Biochemist: The target is a nucleotidyltransferase domain-containing protein from the DPANN group, possibly just one domain of it.

Its sequence is: MGKKITGHVKKFAADVRKQFGAEKVILFGSRARGDNLKDSDFDMIIVSRAFKTIPYTQRMSKILPLWKSRYDLEALCYTPEEFEEMKRKKYSVIEQAIKEGVAA

The starting minibinder, 87 residues long, is: MSKMEKQIVIINQFSQLGARLYYKAKNKKRRRKRILRKMKPYLKRLEDKEVRKKIKKLFDKVAKTNSEEAYEELSEFLEELLDKFRQ

Predicted starting complex, target first:
Amino acid sequence: MGKKITGHVKKFAADVRKQFGAEKVILFGSRARGDNLKDSDFDMIIVSRAFKTIPYTQRMSKILPLWKSRYDLEALCYTPEEFEEMKRKKYSVIEQAIKEGVAA
Amino acid sequence: MSKMEKQIVIINQFSQLGARLYYKAKNKKRRRKRILRKMKPYLKRLEDKEVRKKIKKLFDKVAKTNSEEAYEELSEFLEELLDKFRQ
Repeated sequence: MGKKITGHVKKFAADVRKQFGAEKVILFGSRARGDNLKDSDFDMIIVSRAFKTIPYTQRMSKILPLWKSRYDLEALCYTPEEFEEMKRKKYSVIEQAIKEGVAA
Repeated sequence: MSKMEKQIVIINQFSQLGARLYYKAKNKKRRRKRILRKMKPYLKRLEDKEVRKKIKKLFDKVAKTNSEEAYEELSEFLEELLDKFRQ
């Protein structure tokens, strides 16, 4: 748990839950697998009902000010309904997150 | 991966890079250059040459001006593309 979830990631996830009511904050990709390069991006999925009123392309901009790390973040922000639909359609990024994801 | 999924991935990458450019690269020339370099492979994956040209122009405008107006214009265009792909 602490090995894959660093303090700055825990802080970010807590802030996202507090400010956006996030239901899921999932770390995936190389940082979750532990096979990342030193400077690899962080890849996350964030699921929140608060995104329903925010156009998809603007959701990252609402989240990004909370990210205080020197590393780059790629955050895929979905409503619960969007997340379930993409899961049903077996989108590759969702299947990857299910396979290797770690709750932050 | 379906054609729709591939295009949504591409639009998401532009959205991620645009947000970084506006929020994390202001007054950071090296970081701006890195972001513009990272977007190039995604531009090449777009088949529509006029869309490529428009996205490149919008990114350059955000990089040059660091203005909220430029970022909003980029975001609006990306949302229009996303809506077309979801039809």

What is the site like?

Structural biologist: It includes a helical stretch from target Tyr56 to Pro65, a strand from Leu73 to Leu76, the acidic loop residues Asp41 and Asp72, and Tyr91 and Ser92. The binder meets it with helices 1, 2 and 4. All structures and binding changes here are computed predictions, with no measurement to confirm them.

Biochemist: Each round is compared with the parent, the best design so far. What does R86Y do?

Structural biologist: Predicted binding is weaker. Binder Arg86, in helix 4, only grazes target Tyr56, and tyrosine finds no lasting partner. Binder Arg31 also loses its salt bridge to target Asp72, so the cost may be indirect.

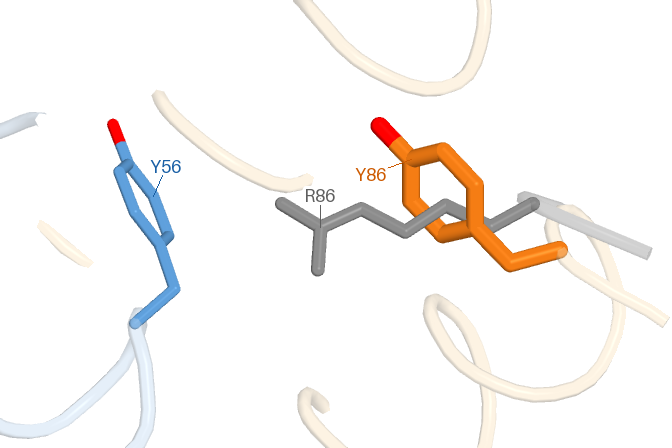
R86Y beside target Tyr56, with the old side chain gray, the new one orange and target residues blue. Each close-up shows one of several predicted models, with close polar atoms joined by dashes; some don't hold up in repeat predictions, and the text doesn't count them.

Biochemist: And M1T, at the binder's amino terminus?

Structural biologist: The calculation disfavors it. Methionine brushes target Ser92, while threonine makes no consistent contact. So faint a contact hardly explains the result.

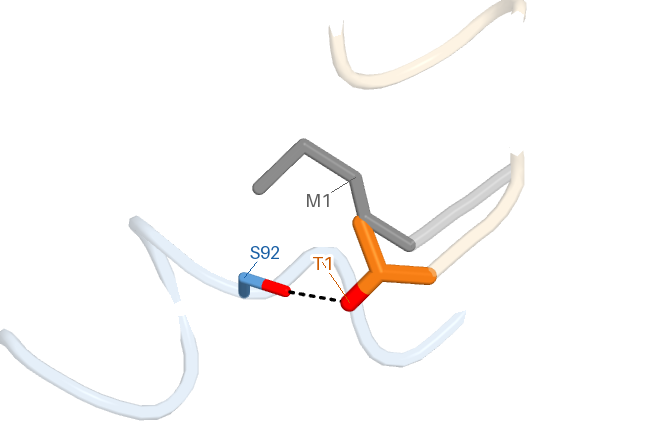
M1T near target Ser92.

Biochemist: What about N12I, in helix 1?

Structural biologist: Predicted affinity is lower. Isoleucine still rests against target Tyr56 but cannot form asparagine's hydrogen bond to it. Binder Glu5, Gln13 and Arg20 lose hydrogen bonds too, suggesting that Asn12 helps align the helix.

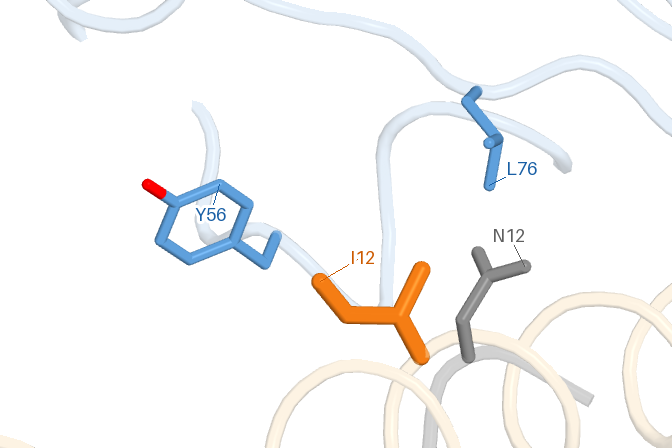
N12I with target Tyr56 and Leu76.

Biochemist: How does M1E+E5A fare?

Structural biologist: It is inferior by the score. Binder Glu1 picks up a hydrogen bond to target Ser92, but Ala5 gives up glutamate's bonds to that serine, keeping only contact with target Tyr91. Binder Arg20 also loses its salt bridge to target Asp41. Neither mutation can be blamed alone.

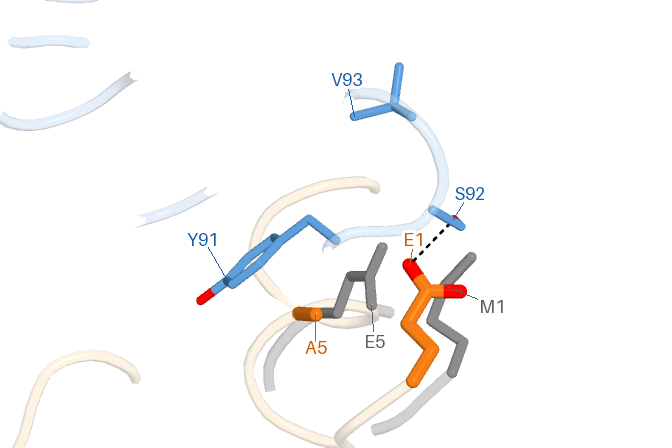
M1E+E5A with target Tyr91, Ser92 and Val93.

Biochemist: What happens with Q13F+S15A, both in helix 1?

Structural biologist: The predicted effect is negative. Binder Gln13 hydrogen-bonds to target Glu74, and binder Ser15 to the backbone of target Thr57. Their nonpolar replacements cannot. New contacts elsewhere, including a salt bridge from binder Glu5 to target Lys89, apparently fail to compensate.

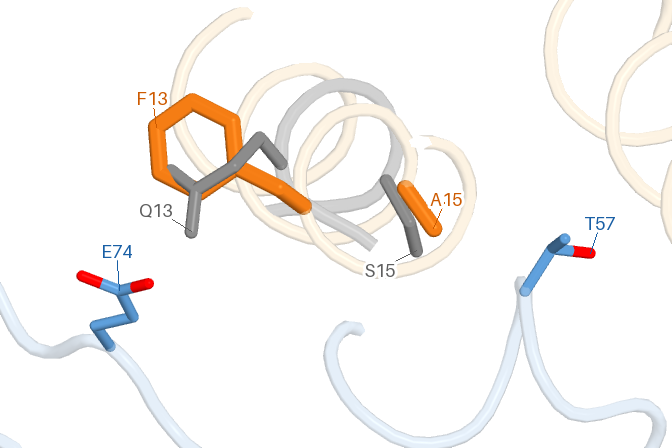
Q13F+S15A with target Thr57 and Glu74.

Biochemist: And E79F, in helix 4?

Structural biologist: Predicted binding is much weaker. Binder Glu79 lies against target Pro55 and hydrogen-bonds to the backbone of Tyr56 and Thr57 and to the Thr57 hydroxyl. A carboxylate suits the exposed amides at the start of a helix, so it probably caps this one. Phenylalanine cannot do that, and the variant has no reliable modelled placement.

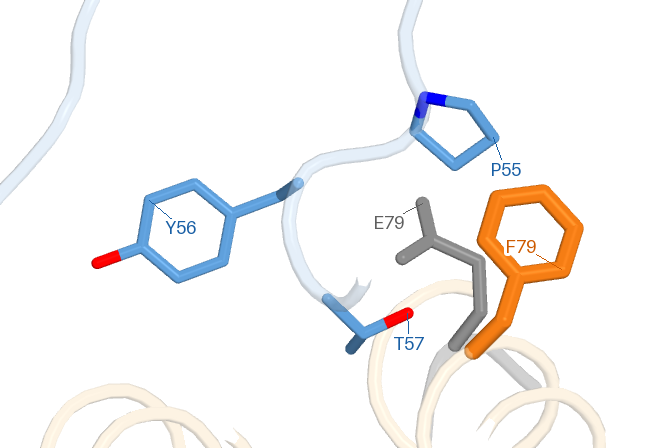
E79F with target Pro55, Tyr56 and Thr57.

Biochemist: What does I11H+E79H give?

Structural biologist: Far lower predicted affinity, and again an uncertain complex. Binder Ile11, in helix 1, only skims target Thr57. Losing Glu79 is the likelier cause given the previous round, though His11 may contribute.

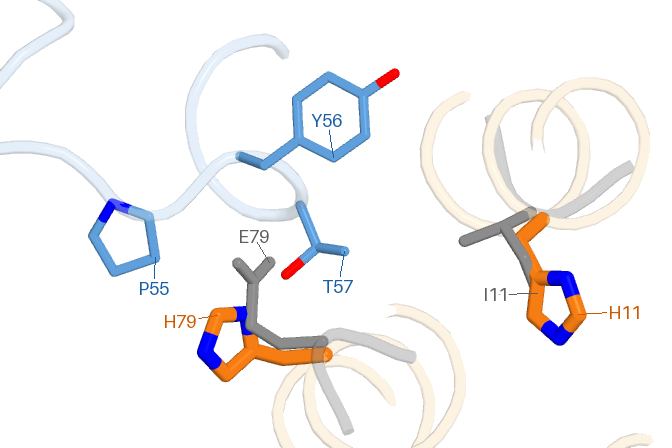
I11H+E79H with target Pro55, Tyr56 and Thr57.

Biochemist: How about Y23Q, in helix 1?

Structural biologist: The calculation strongly favors it, and it becomes the parent. Tyrosine lies against target Ser61 and Pro65. Glutamine keeps those contacts, reaches Leu64 and hydrogen-bonds to the Ser61 backbone. In helix 4, binder Tyr71 gains hydrogen bonds to target Thr57 and Ser61, and binder Ser75 to Thr57. The slimmer side chain may let both helices settle more closely.

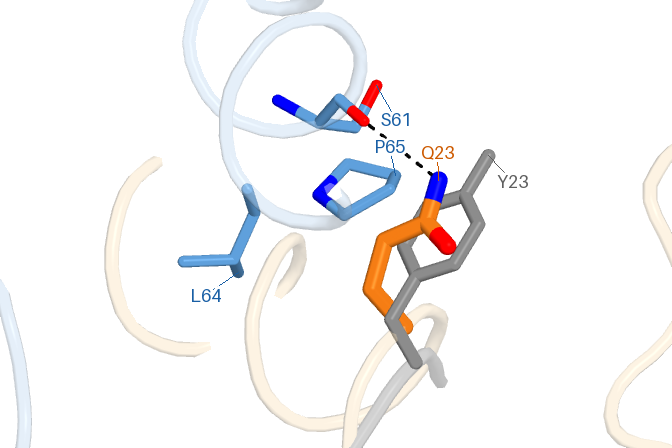
Y23Q with target Ser61, Leu64 and Pro65.

Biochemist: With Gln23 carried forward, what does R31K do?

Structural biologist: Predicted binding is about the same, so the parent stays. Binder Arg31, in helix 2, forms a salt bridge with target Asp72, which lysine scarcely reaches. Other basic binder residues, including Arg20, also pair with Asp72 and may cushion the loss.

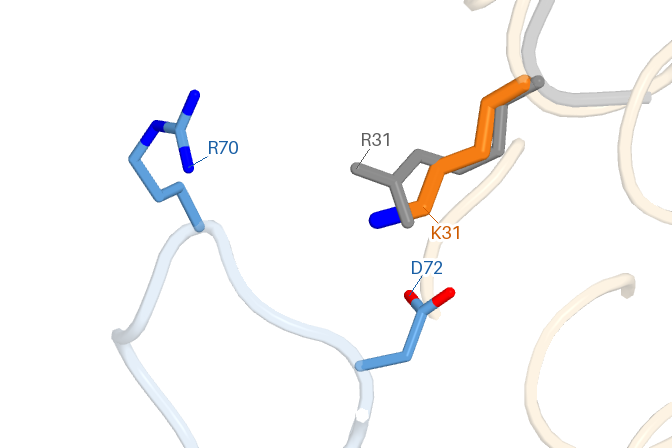
R31K with target Arg70 and Asp72.

Biochemist: And E5A+S75L?

Structural biologist: It is far inferior by the score. In the parent, Glu5 bonds to the backbone of target Ser92, while binder Ser75 bonds to target Thr57 and sits against Gln58. The variant cannot be placed with confidence. Leucine may crowd that close approach, but its effect isn't separated from alanine's.

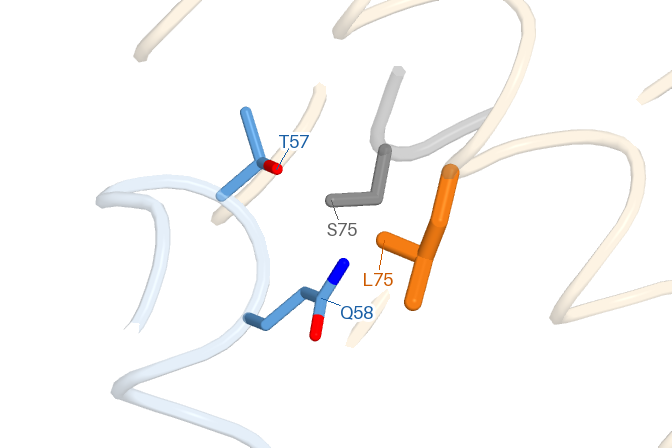
S75L with target Thr57 and Gln58.

Biochemist: What follows from R20E, in helix 1?

Structural biologist: Predicted affinity is lower. Binder Arg20 forms salt bridges with target Asp41 and Asp72. Glutamate removes them and puts a negative charge near Asp72, probably turning attraction into repulsion.

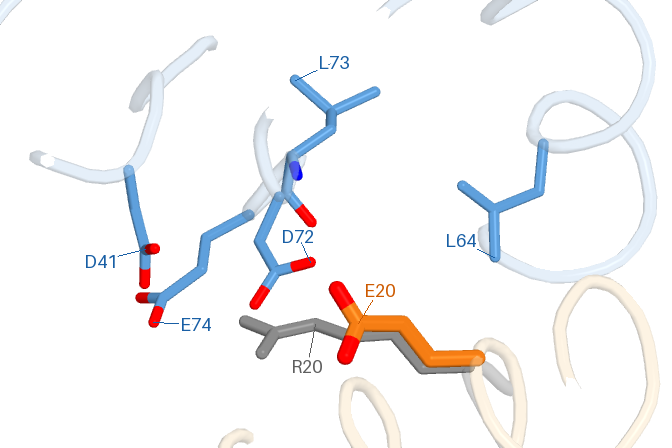
R20E with target Asp41, Leu64, Asp72, Leu73 and Glu74.

Biochemist: How does Q16M+Q23T compare?

Structural biologist: The predicted effect is roughly neutral, and the parent is kept. Binder Met16 loses glutamine's hydrogen bond to the backbone of target Ala75, but retains contact with Met60 and Glu74 and adds Leu76. Binder Thr23 touches only target Ser61, without the backbone bond. Added nonpolar contact might offset the losses, or both mutations might matter little.

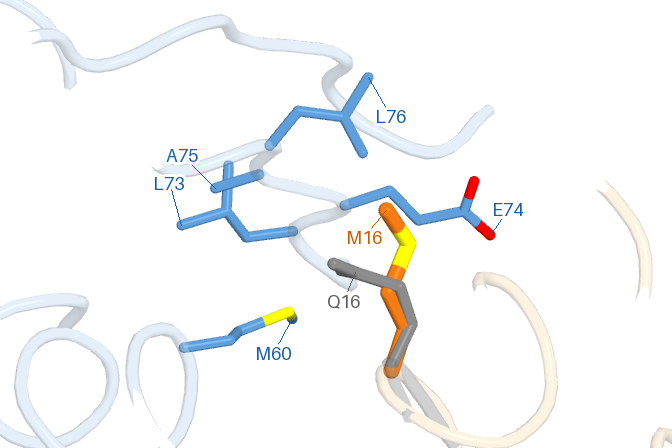
Q16M with target Met60 and Leu73 through Leu76.

Biochemist: And Q16E+A19K?

Structural biologist: It is heavily disfavored by the calculation, with no dependable model of the complex. Binder Ala19 nestles against target Met60 and Ser61, where lysine may not fit. Binder Glu16 would lack glutamine's hydrogen-bond donor and bring negative charge near target Glu74. Either could be responsible.

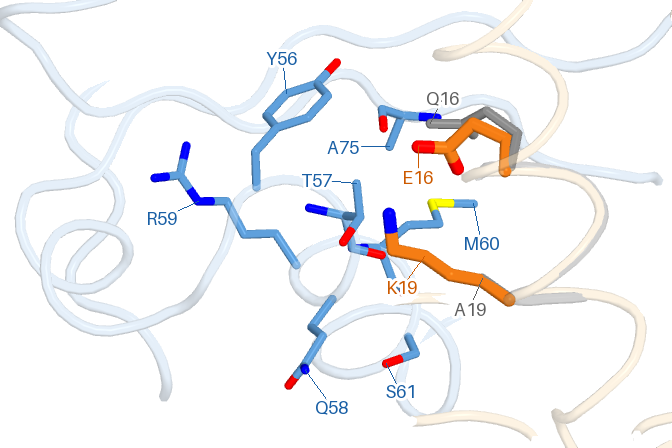
Q16E+A19K laid onto the parent's pose, with target Tyr56 through Ser61 and Ala75.

Biochemist: What about S15G+R31M?

Structural biologist: Predicted binding is weaker. Binder Gly15 loses serine's hold on target Thr57, and binder Met31 loses the salt bridge to target Asp72. Since R31K gives up that bridge with little effect, I suspect glycine, which also tends to loosen helices, but this round doesn't isolate it.

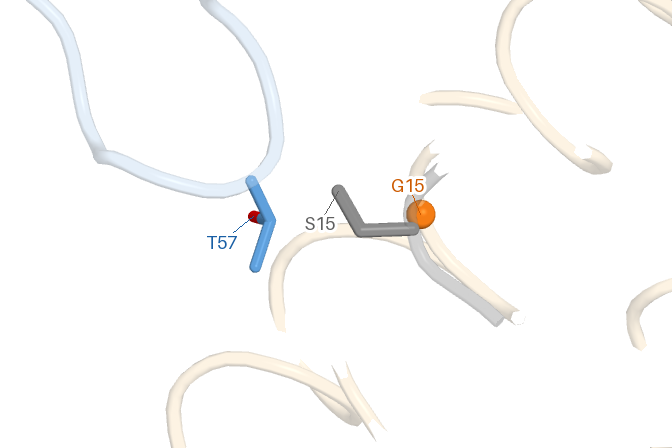
S15G beside target Thr57.

Biochemist: What does I8V+N12Q do in helix 1?

Structural biologist: Its predicted effect is negative. Binder Val8 loses isoleucine's faint contact with target Tyr91. Binder Gln12 stays against target Tyr56 without the hydrogen bond. As with N12I, losing that bond may matter, and a longer amide does not preserve it here.

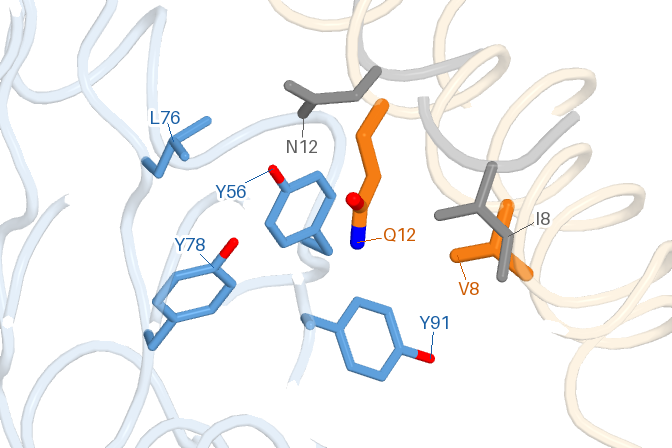
I8V+N12Q with target Tyr56, Leu76, Tyr78 and Tyr91.

Biochemist: And I8M+Q23H?

Structural biologist: Predicted affinity is higher, making this the new parent. Where isoleucine just brushes target Tyr91, the longer, flexible binder Met8 lies against target Tyr56. Binder His23 keeps glutamine's contacts and adds a hydrogen bond to the side chain of target Ser61. These gains seem to outweigh the hydrogen bonds lost by binder Ser15 and Tyr71, though neither mutation can take sole credit.

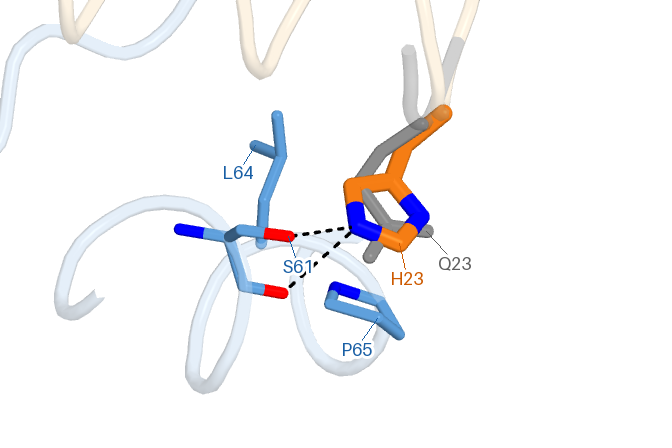
Q23H with target Ser61, Leu64 and Pro65.

Biochemist: Which design is best overall?

Structural biologist: That one, which differs from the start by I8M+Y23H. Its predicted binding is much stronger than the starting design's, and its interface is modelled with confidence.

Its sequence is: MSKMEKQMVIINQFSQLGARLYHKAKNKKRRRKRILRKMKPYLKRLEDKEVRKKIKKLFDKVAKTNSEEAYEELSEFLEELLDKFRQ

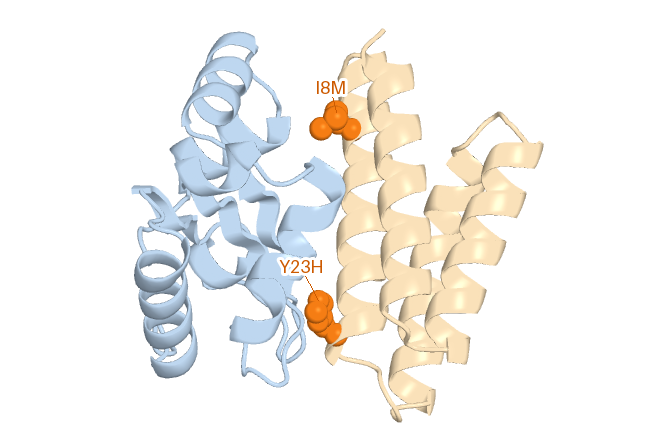
The whole final complex, with the target pale blue, the binder pale orange and the I8M+Y23H side chains as orange spheres.

Biochemist: So what does this target want from a binder?

Structural biologist: The predictions favor an interface carried by helices 1 and 4. Around target Tyr56 and Thr57, they favor well-placed polar groups: binder Glu79 at the start of the target helix, Asn12 at Tyr56, and probably small serines at 15 and 75. Binder Met8, Leu78 and Leu82 supply nonpolar contact nearby.

At binder position 23, glutamine is clearly preferred to tyrosine, and histidine does well alongside Met8. Both bond to the backbone of target Ser61 while touching Leu64 and Pro65. The target's acidic Asp41, Asp72 and Glu74 call for positive charge, notably binder Arg20, while the Arg31 salt bridge appears dispensable. Paired mutations suggest, less firmly, keeping binder Glu5, Gln13 and a small residue at 19, with glutamine or perhaps methionine at 16.

The predictions argue against replacing binder Glu79 with a ring, placing acids by the acidic patch or swapping Asn12 for a nonpolar residue. Extra bulk at binder positions 19 and 75 is probably best avoided too.